# Tuning a nanobody against an IclR-type domain

The binder, a nanobody, covers a mostly helical surface of an HTH iclR-type domain-containing protein from Chloroflexota. Leucines and tyrosines lie there beside glutamines and a glutamate.

Target sequence: MARKHRLQRLEKIYQAVVDHPGEHPGRLAQLLGEPRSQITRTLPALEEHGYLLSEDEKGRLWPFEKKSR

Starting binder: QVQLQESGGGLVQAGGSLRLSCAASGRTVVLLSMGWFRQAPGKEREFVAAITNSGVDTKYVDSVKGRFTISRDNSKNTVYLEMNSLKPEDTAVYYCGADTKKISADLTPATVDYWGQGTQVTVSS

Backbone model:
Amino acid sequence: MARKHRLQRLEKIYQAVVDHPGEHPGRLAQLLGEPRSQITRTLPALEEHGYLLSEDEKGRLWPFEKKSR
Amino acid sequence: QVQLQESGGGLVQAGGSLRLSCAASGRTVVLLSMGWFRQAPGKEREFVAAITNSGVDTKYVDSVKGRFTISRDNSKNTVYLEMNSLKPEDTAVYYCGADTKKISADLTPATVDYWGQGTQVTVSS
Repeated sequence: MARKHRLQRLEKIYQAVVDHPGEHPGRLAQLLGEPRSQITRTLPALEEHGYLLSEDEKGRLWPFEKKSR
Repeated sequence: QVQLQESGGGLVQAGGSLRLSCAASGRTVVLLSMGWFRQAPGKEREFVAAITNSGVDTKYVDSVKGRFTISRDNSKNTVYLEMNSLKPEDTAVYYCGADTKKISADLTPATVDYWGQGTQVTVSS
């Protein structure tokens, strides 16, 4: 049960990035009714679970893989 | 581009089992949900089963509940359909489909972004 709830939270956050590409974590937090820190602390777990995610130099989040060299 | 390749189809007698596989390659985006559809001669493509990326949610058409099981192995980028207790009515071309926009097991032909080429399943009486 706890693992399922954690996975559902990951999905909710990632869905927000898919719906609003190029947004800052703070804006996504407002859209979700979550603290900004909850978004930023979750980003590593998204990557661990195979969610393609990248962050540009201005801190904006995109729902696709980081650029390869 | 994402490419989906089905395998595991064939001819089987009624009551038998088959396991279909759908391997994804060329990903630049997450396949947020994946599923199986089927099309019998003279019919429209119909939903069979779907599963979200995390595997948390699944959905089946009523006619296959209890007989078919969808699963996925993200380490292999592969979705499976285990088909048991097969009936002649299950005869169709089975297609793998993927959606990149919404995390939902409510997959429809209209929401699918990428299709496989299909694999024939024939169930003889």

All structures and outcomes here are a model's predictions, unverified by experiment. Numbering is sequential along each chain, not an antibody scheme. Mutations are always in the binder, and each mutant is compared with the parent sequence, the best design so far.

## CDR2 and its neighbour CDR1

Binder Thr28 in CDR1 grazes target Leu52, Phe64 and Glu65, while binder Ser54 in CDR2 hydrogen-bonds to target Glu11. Does the T28M+S54F mutant bind more tightly than the parent sequence?

No; predicted binding is weaker. No reliable pose emerges, so neither mutation can be singled out.

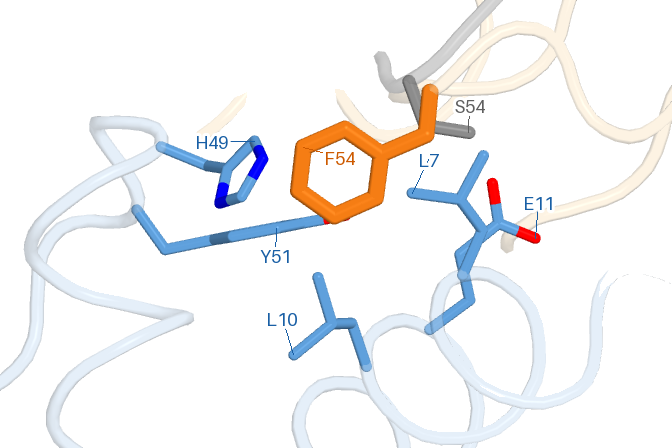
S54F near target Leu10, Glu11 and His49, with the old side chain gray, the new one orange and target residues blue. Each close-up shows one of several predicted models, with close polar atoms joined by dashes; a bond that most other predictions lack is treated as absent in the text.

Binder Val56 rests against target Lys4, Leu7 and Gln8. If V56S were adopted, would it be worth keeping?

Yes, modelled binding improves, and V56S joins the parent sequence. Ser56 hydrogen-bonds to target Glu11, and binder Asp57 no longer sits near that like charge. Both effects plausibly help.

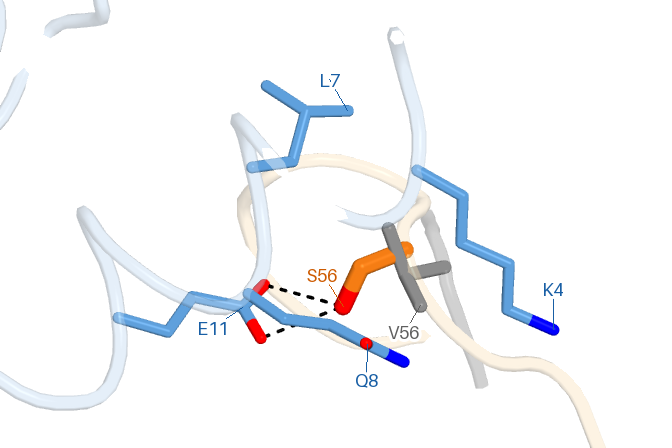
V56S beside target Lys4, Leu7, Gln8 and Glu11.

Binder Asn53 touches target Tyr51, and binder Ser54 still bonds to target Glu11. Would N53L+S54F make a stronger or a weaker candidate?

Much stronger, by prediction, and both mutations are carried forward. The pose shifts: Leu53 meets target Tyr14, and Phe54 nestles among target Leu10, Glu11, Leu46, His49 and Leu52. The binder backbone at 54, 55 and 56 bonds to Glu11, although binder Val30 leaves target Tyr51. Burying nonpolar surface probably helps, but S54F lost alongside T28M, so its context seems to matter.

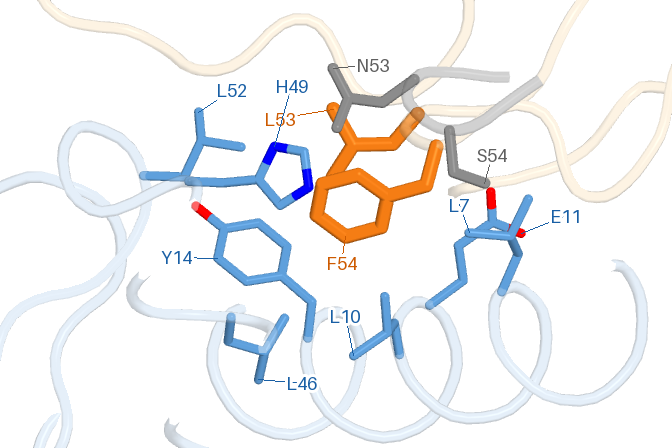
N53L+S54F among target Leu10, Glu11, Tyr14, Leu46, His49 and Leu52.

Binder Leu32 in CDR1 lies against target Tyr14 and Val18, and the backbone of binder Gly55 bonds to target Glu11. Is L32I+G55N likely to reinforce the interaction?

No, it is predicted to undermine it severely. The model finds no convincing pose. Earlier side-chain branching at 32 or the loss of glycine's flexibility could be responsible.

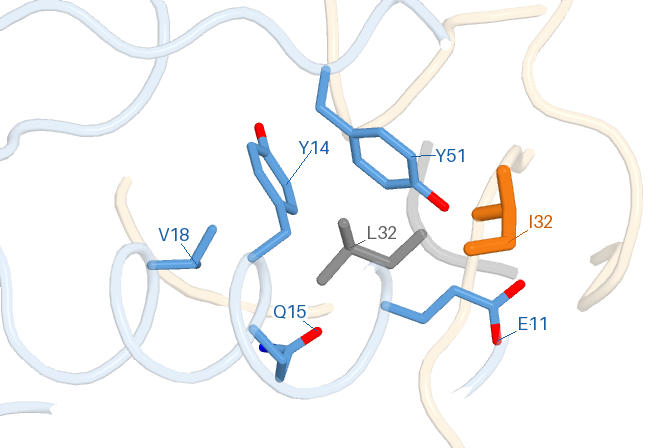
L32I near target Tyr14, Gln15 and Val18.

## Around target Glu11

Binder Leu53 contacts target Tyr14, while binder Ser56 touches target Leu7 and Gln8 and bonds to Glu11. Which way does binding move with L53W+S56Y?

Sharply downward in the model, with no dependable pose. Two large rings may crowd a loop lying close against the helix.

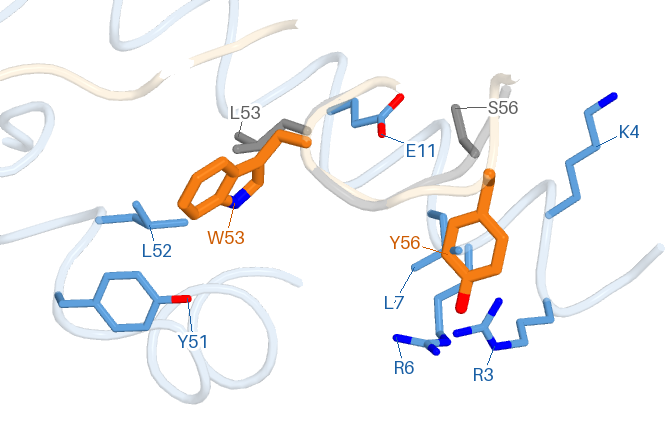
L53W+S56Y laid onto the parent sequence's pose, near target Leu7, Glu11 and Tyr51.

Binder Leu53 leans on target Tyr14, and binder Lys101 in CDR3 bonds through its backbone to target Gln15. Is binding tighter, looser or the same with L53Y+K101Q?

Far looser, as computed. Gln101 keeps the backbone bond, but Tyr53 turns to target Tyr51 and bonds to the backbone of target His49. Both it and binder Ile103 are now off Tyr14, a plausible cost.

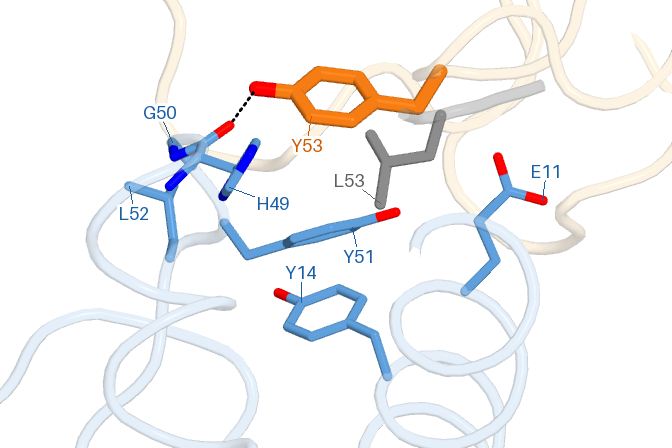
L53Y among target Tyr14, His49 and Tyr51.

Binder Phe54 occupies the pocket around target Leu10, Leu46, His49 and Leu52. Does the F54N mutant bind more tightly?

No; predicted binding is much weaker. Asn54 instead touches target Leu7 and bonds to target Tyr51, while binder Leu53 loses target Tyr14 and binder Gly55 loses target Glu11. The phenyl ring apparently positions the whole loop.

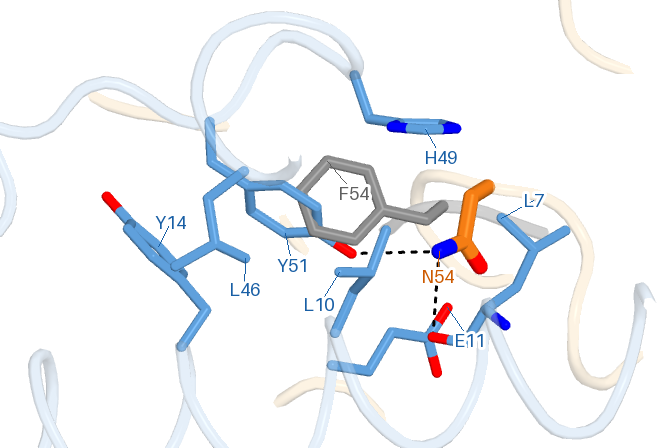
F54N near target Leu7, Leu10, Leu46 and Tyr51.

Binder Thr52 hydrogen-bonds to target Glu11. Would T52S be worth keeping?

No, modelled binding declines. Ser52 makes the same bond, so the contacts do not explain the loss. Threonine's methyl group may help orient the hydroxyl.

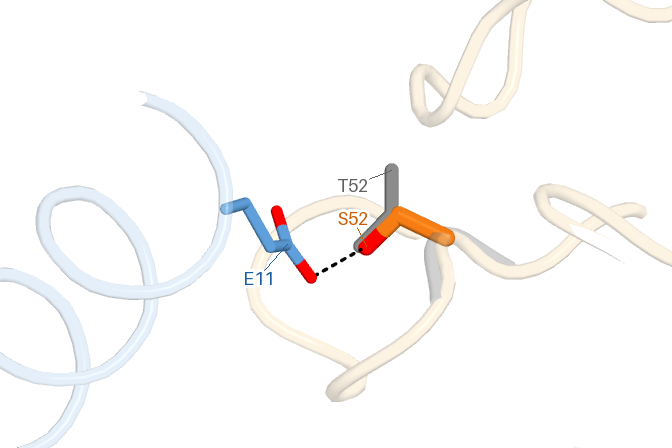
T52S beside target Glu11.

Binder Leu53 covers target Tyr14, and binder Gly55 offers its backbone to target Glu11. Would L53W+G55P make a stronger or a weaker candidate?

Much weaker, the model suggests, and its placement is uncertain. Tryptophan may be too bulky, and proline has no backbone NH to donate; either could matter.

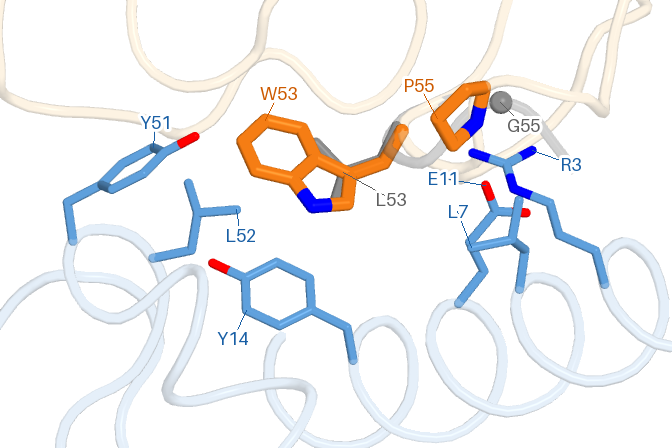
L53W+G55P overlaid on the parent sequence's pose, near target Glu11, Tyr14 and Tyr51.

## Target Tyr14, Gln15 and the adjoining pocket

Binder Ile103 in CDR3 sits against target Glu11, Tyr14 and Gln15, with a backbone bond to Gln15. Is I103F likely to reinforce the interaction?

No, a large loss is predicted. Phe103 retains all those contacts, leaving the result unexplained, though a flat ring may fit less snugly.

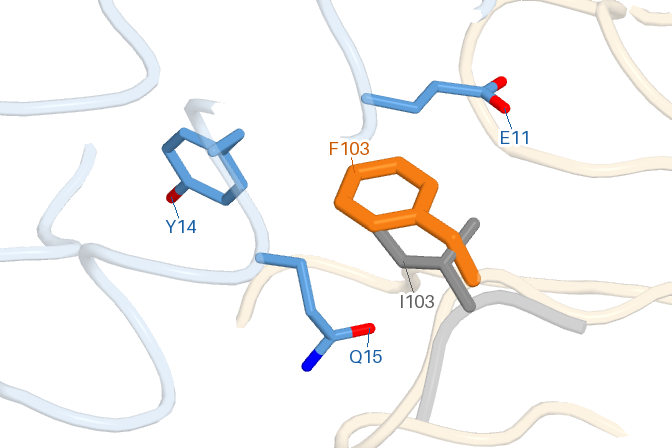
I103F against target Glu11, Tyr14 and Gln15.

Binder Phe54 is flanked by target Leu10, Leu46 and Leu52. In which direction does F54K move binding?

Steeply downward, by prediction, with no settled pose. Burying a charge among leucines is probably costly, even with target Glu11 nearby.

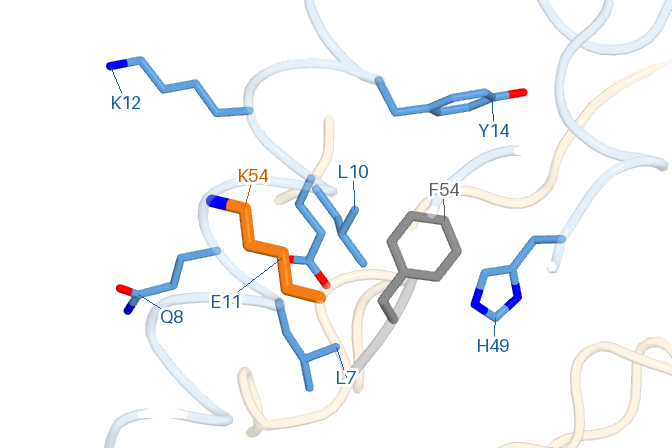
F54K laid onto the parent sequence's pose, near target Leu10, Glu11 and His49.

Binder Thr28 just brushes target Phe64, and binder Leu32 contacts target Tyr14 and Val18. What is the verdict on T28F+L32F: tighter, looser or the same?

Far looser in the model. Phe28 reaches target Tyr51 and Glu65, while Phe32 keeps Val18 but trades Tyr14 for target Gln15. Binder Ile103 also loses Tyr14, and uncovering that ring may outweigh the new contacts.

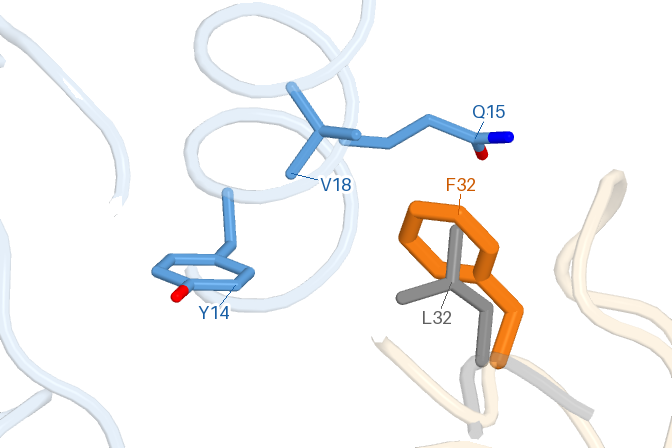
L32F beside target Tyr14, Gln15 and Val18.

Binder Ile103 spans target Glu11, Tyr14 and Gln15. Does the I103L mutant bind more tightly than the parent sequence?

No; computed binding is weaker. Leu103 keeps Glu11 and Gln15 but loses Tyr14. Since the two side chains are isomers, shape probably makes the difference.

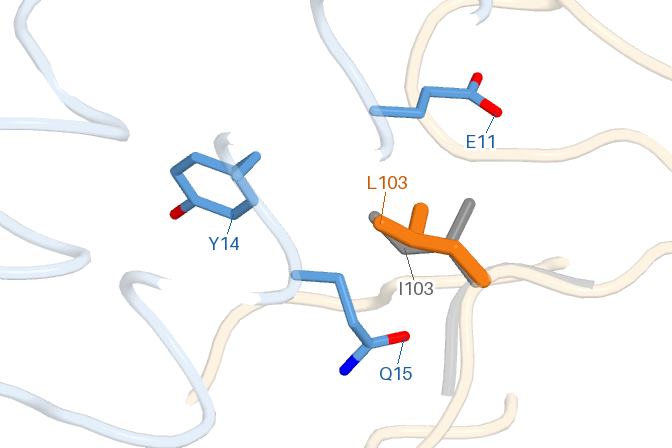
I103L beside target Glu11, Tyr14 and Gln15.

## CDR2 and CDR3 along the helix

Binder Thr52 bonds to target Glu11, and binder Phe54 fills the leucine-lined pocket. If T52R+F54T were adopted, would it be worth keeping?

No, predicted binding declines greatly, and no trustworthy pose remains. Threonine is probably too small for the pocket, and arginine may be too long to pair with Glu11 from here.

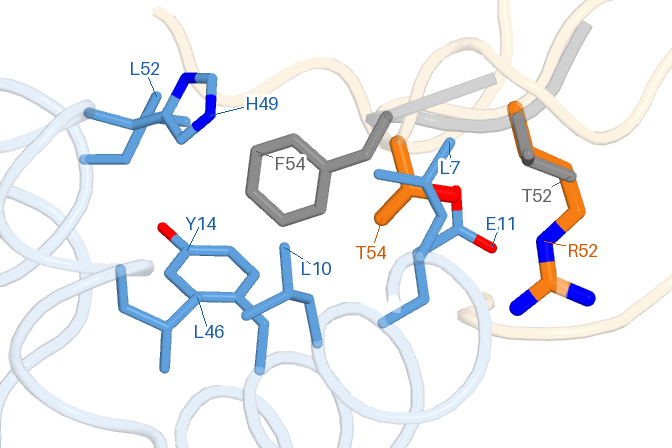
T52R+F54T overlaid on the parent sequence's pose, near target Leu10, Glu11 and Leu46.

Binder Leu53 rests on target Tyr14. Would L53F make a stronger or a weaker candidate?

Much weaker, according to the model. Phe53 contacts target Leu52 instead. Together with the tyrosine and tryptophan mutants, this suggests that aromatic rings fit poorly here.

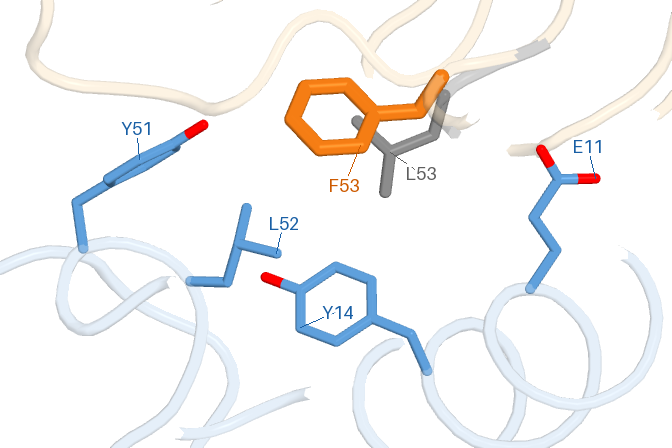
L53F near target Tyr14, Tyr51 and Leu52.

Binder Gly55 makes a backbone bond to target Glu11. Is G55P alone likely to reinforce the interaction?

No, it is expected to weaken it greatly, and the model cannot place the binder reliably. Proline removes the backbone NH and restricts the turn, either of which could disrupt the grip on Glu11.

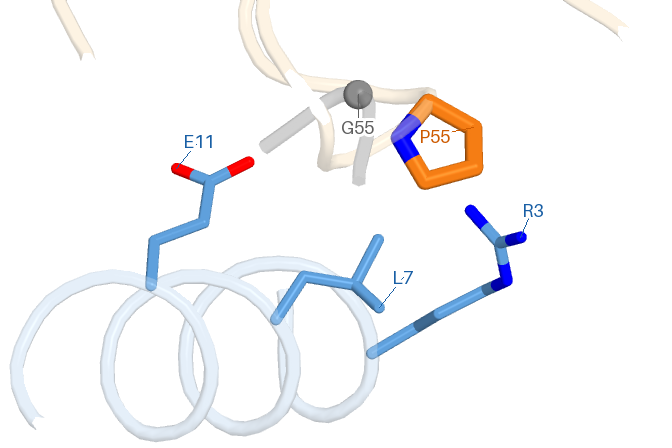
G55P laid onto the parent sequence's pose, near target Arg3, Leu7 and Glu11.

Binder Phe54 sits among target Leu10, Glu11, Leu46, His49 and Leu52. Which way does binding move with F54Y?

Far downward, as modelled. The binder adopts a different pose, with Tyr54 against target Leu43, Pro44, Glu47 and Glu55, hydrogen-bonded to both glutamates. The original pocket apparently cannot accommodate the added hydroxyl.

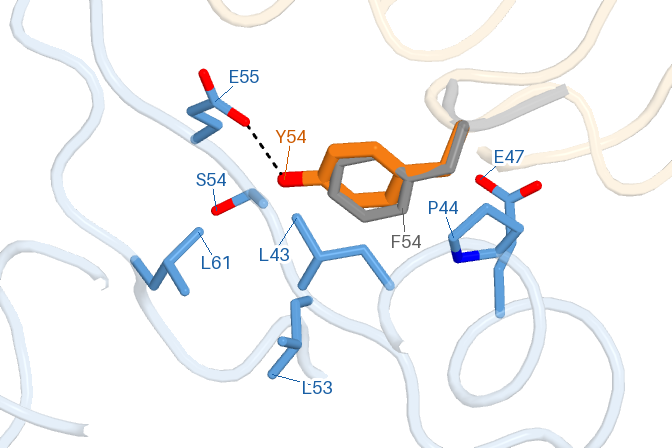
F54Y with the earlier binder laid onto the new pose, near target Leu43, Pro44, Glu47 and Glu55.

Binder Ile103 lies across target Glu11, Tyr14 and Gln15. Does I103K give tighter, looser or the same binding?

Much looser, by prediction, with no clear pose. Lysine could in principle pair with Glu11, but this site seems to prefer compact nonpolar packing.

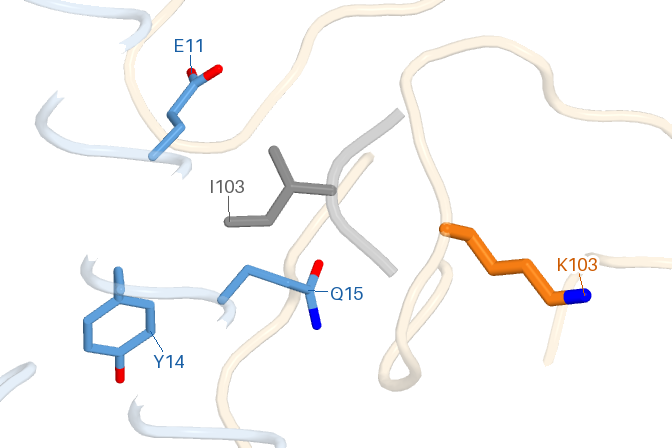
I103K overlaid on the parent sequence's pose, beside target Glu11, Tyr14 and Gln15.

Binder Gly55 and Ser56 both bond to target Glu11, and Ser56 also touches target Leu7 and Gln8. Does the G55W+S56R mutant bind more tightly?

No; computed binding is far weaker, and the pose is unresolved. The turn probably lacks room for one or both large side chains.

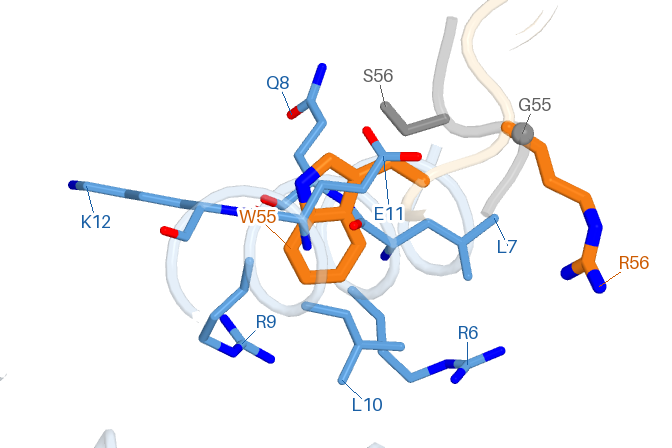
G55W+S56R laid onto the parent sequence's pose, near target Leu7, Gln8 and Glu11.

## The whole interface

The best design carries N53L+S54F+V56S. It is predicted to bind far better than the starting binder, with moderate confidence in the modelled interface.

Final binder: QVQLQESGGGLVQAGGSLRLSCAASGRTVVLLSMGWFRQAPGKEREFVAAITLFGSDTKYVDSVKGRFTISRDNSKNTVYLEMNSLKPEDTAVYYCGADTKKISADLTPATVDYWGQGTQVTVSS

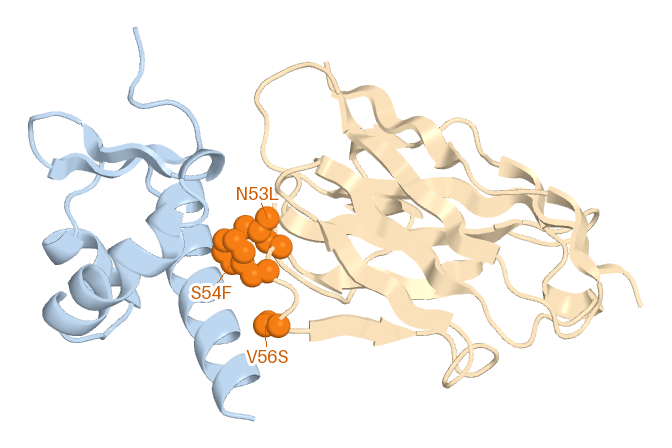
The final complex, with the target pale blue, the binder pale orange and the mutated side chains as orange spheres.

The predictions favor a CDR2 that combines nonpolar packing with hydrogen bonds. Binder Phe54 fills the target's leucine-lined pocket, while binder Thr52, Gly55 and Ser56 surround target Glu11 with hydroxyl and backbone groups. Aliphatic side chains at binder Val30, Leu32, Leu53 and Ile103 cover target Tyr14, and the CDR3 backbone at 101 and 103 holds target Gln15.

They disfavor polar or charged replacements at binder position 54, even tyrosine, along with aromatics at 53 or 103, lysine at 103 and proline at 55. Larger residues at 32, 52 and 56 also look unpromising, though much of that evidence comes from paired mutations. Even T52S and I103L lose predicted affinity, so this surface appears to want a close match in shape as well as chemistry.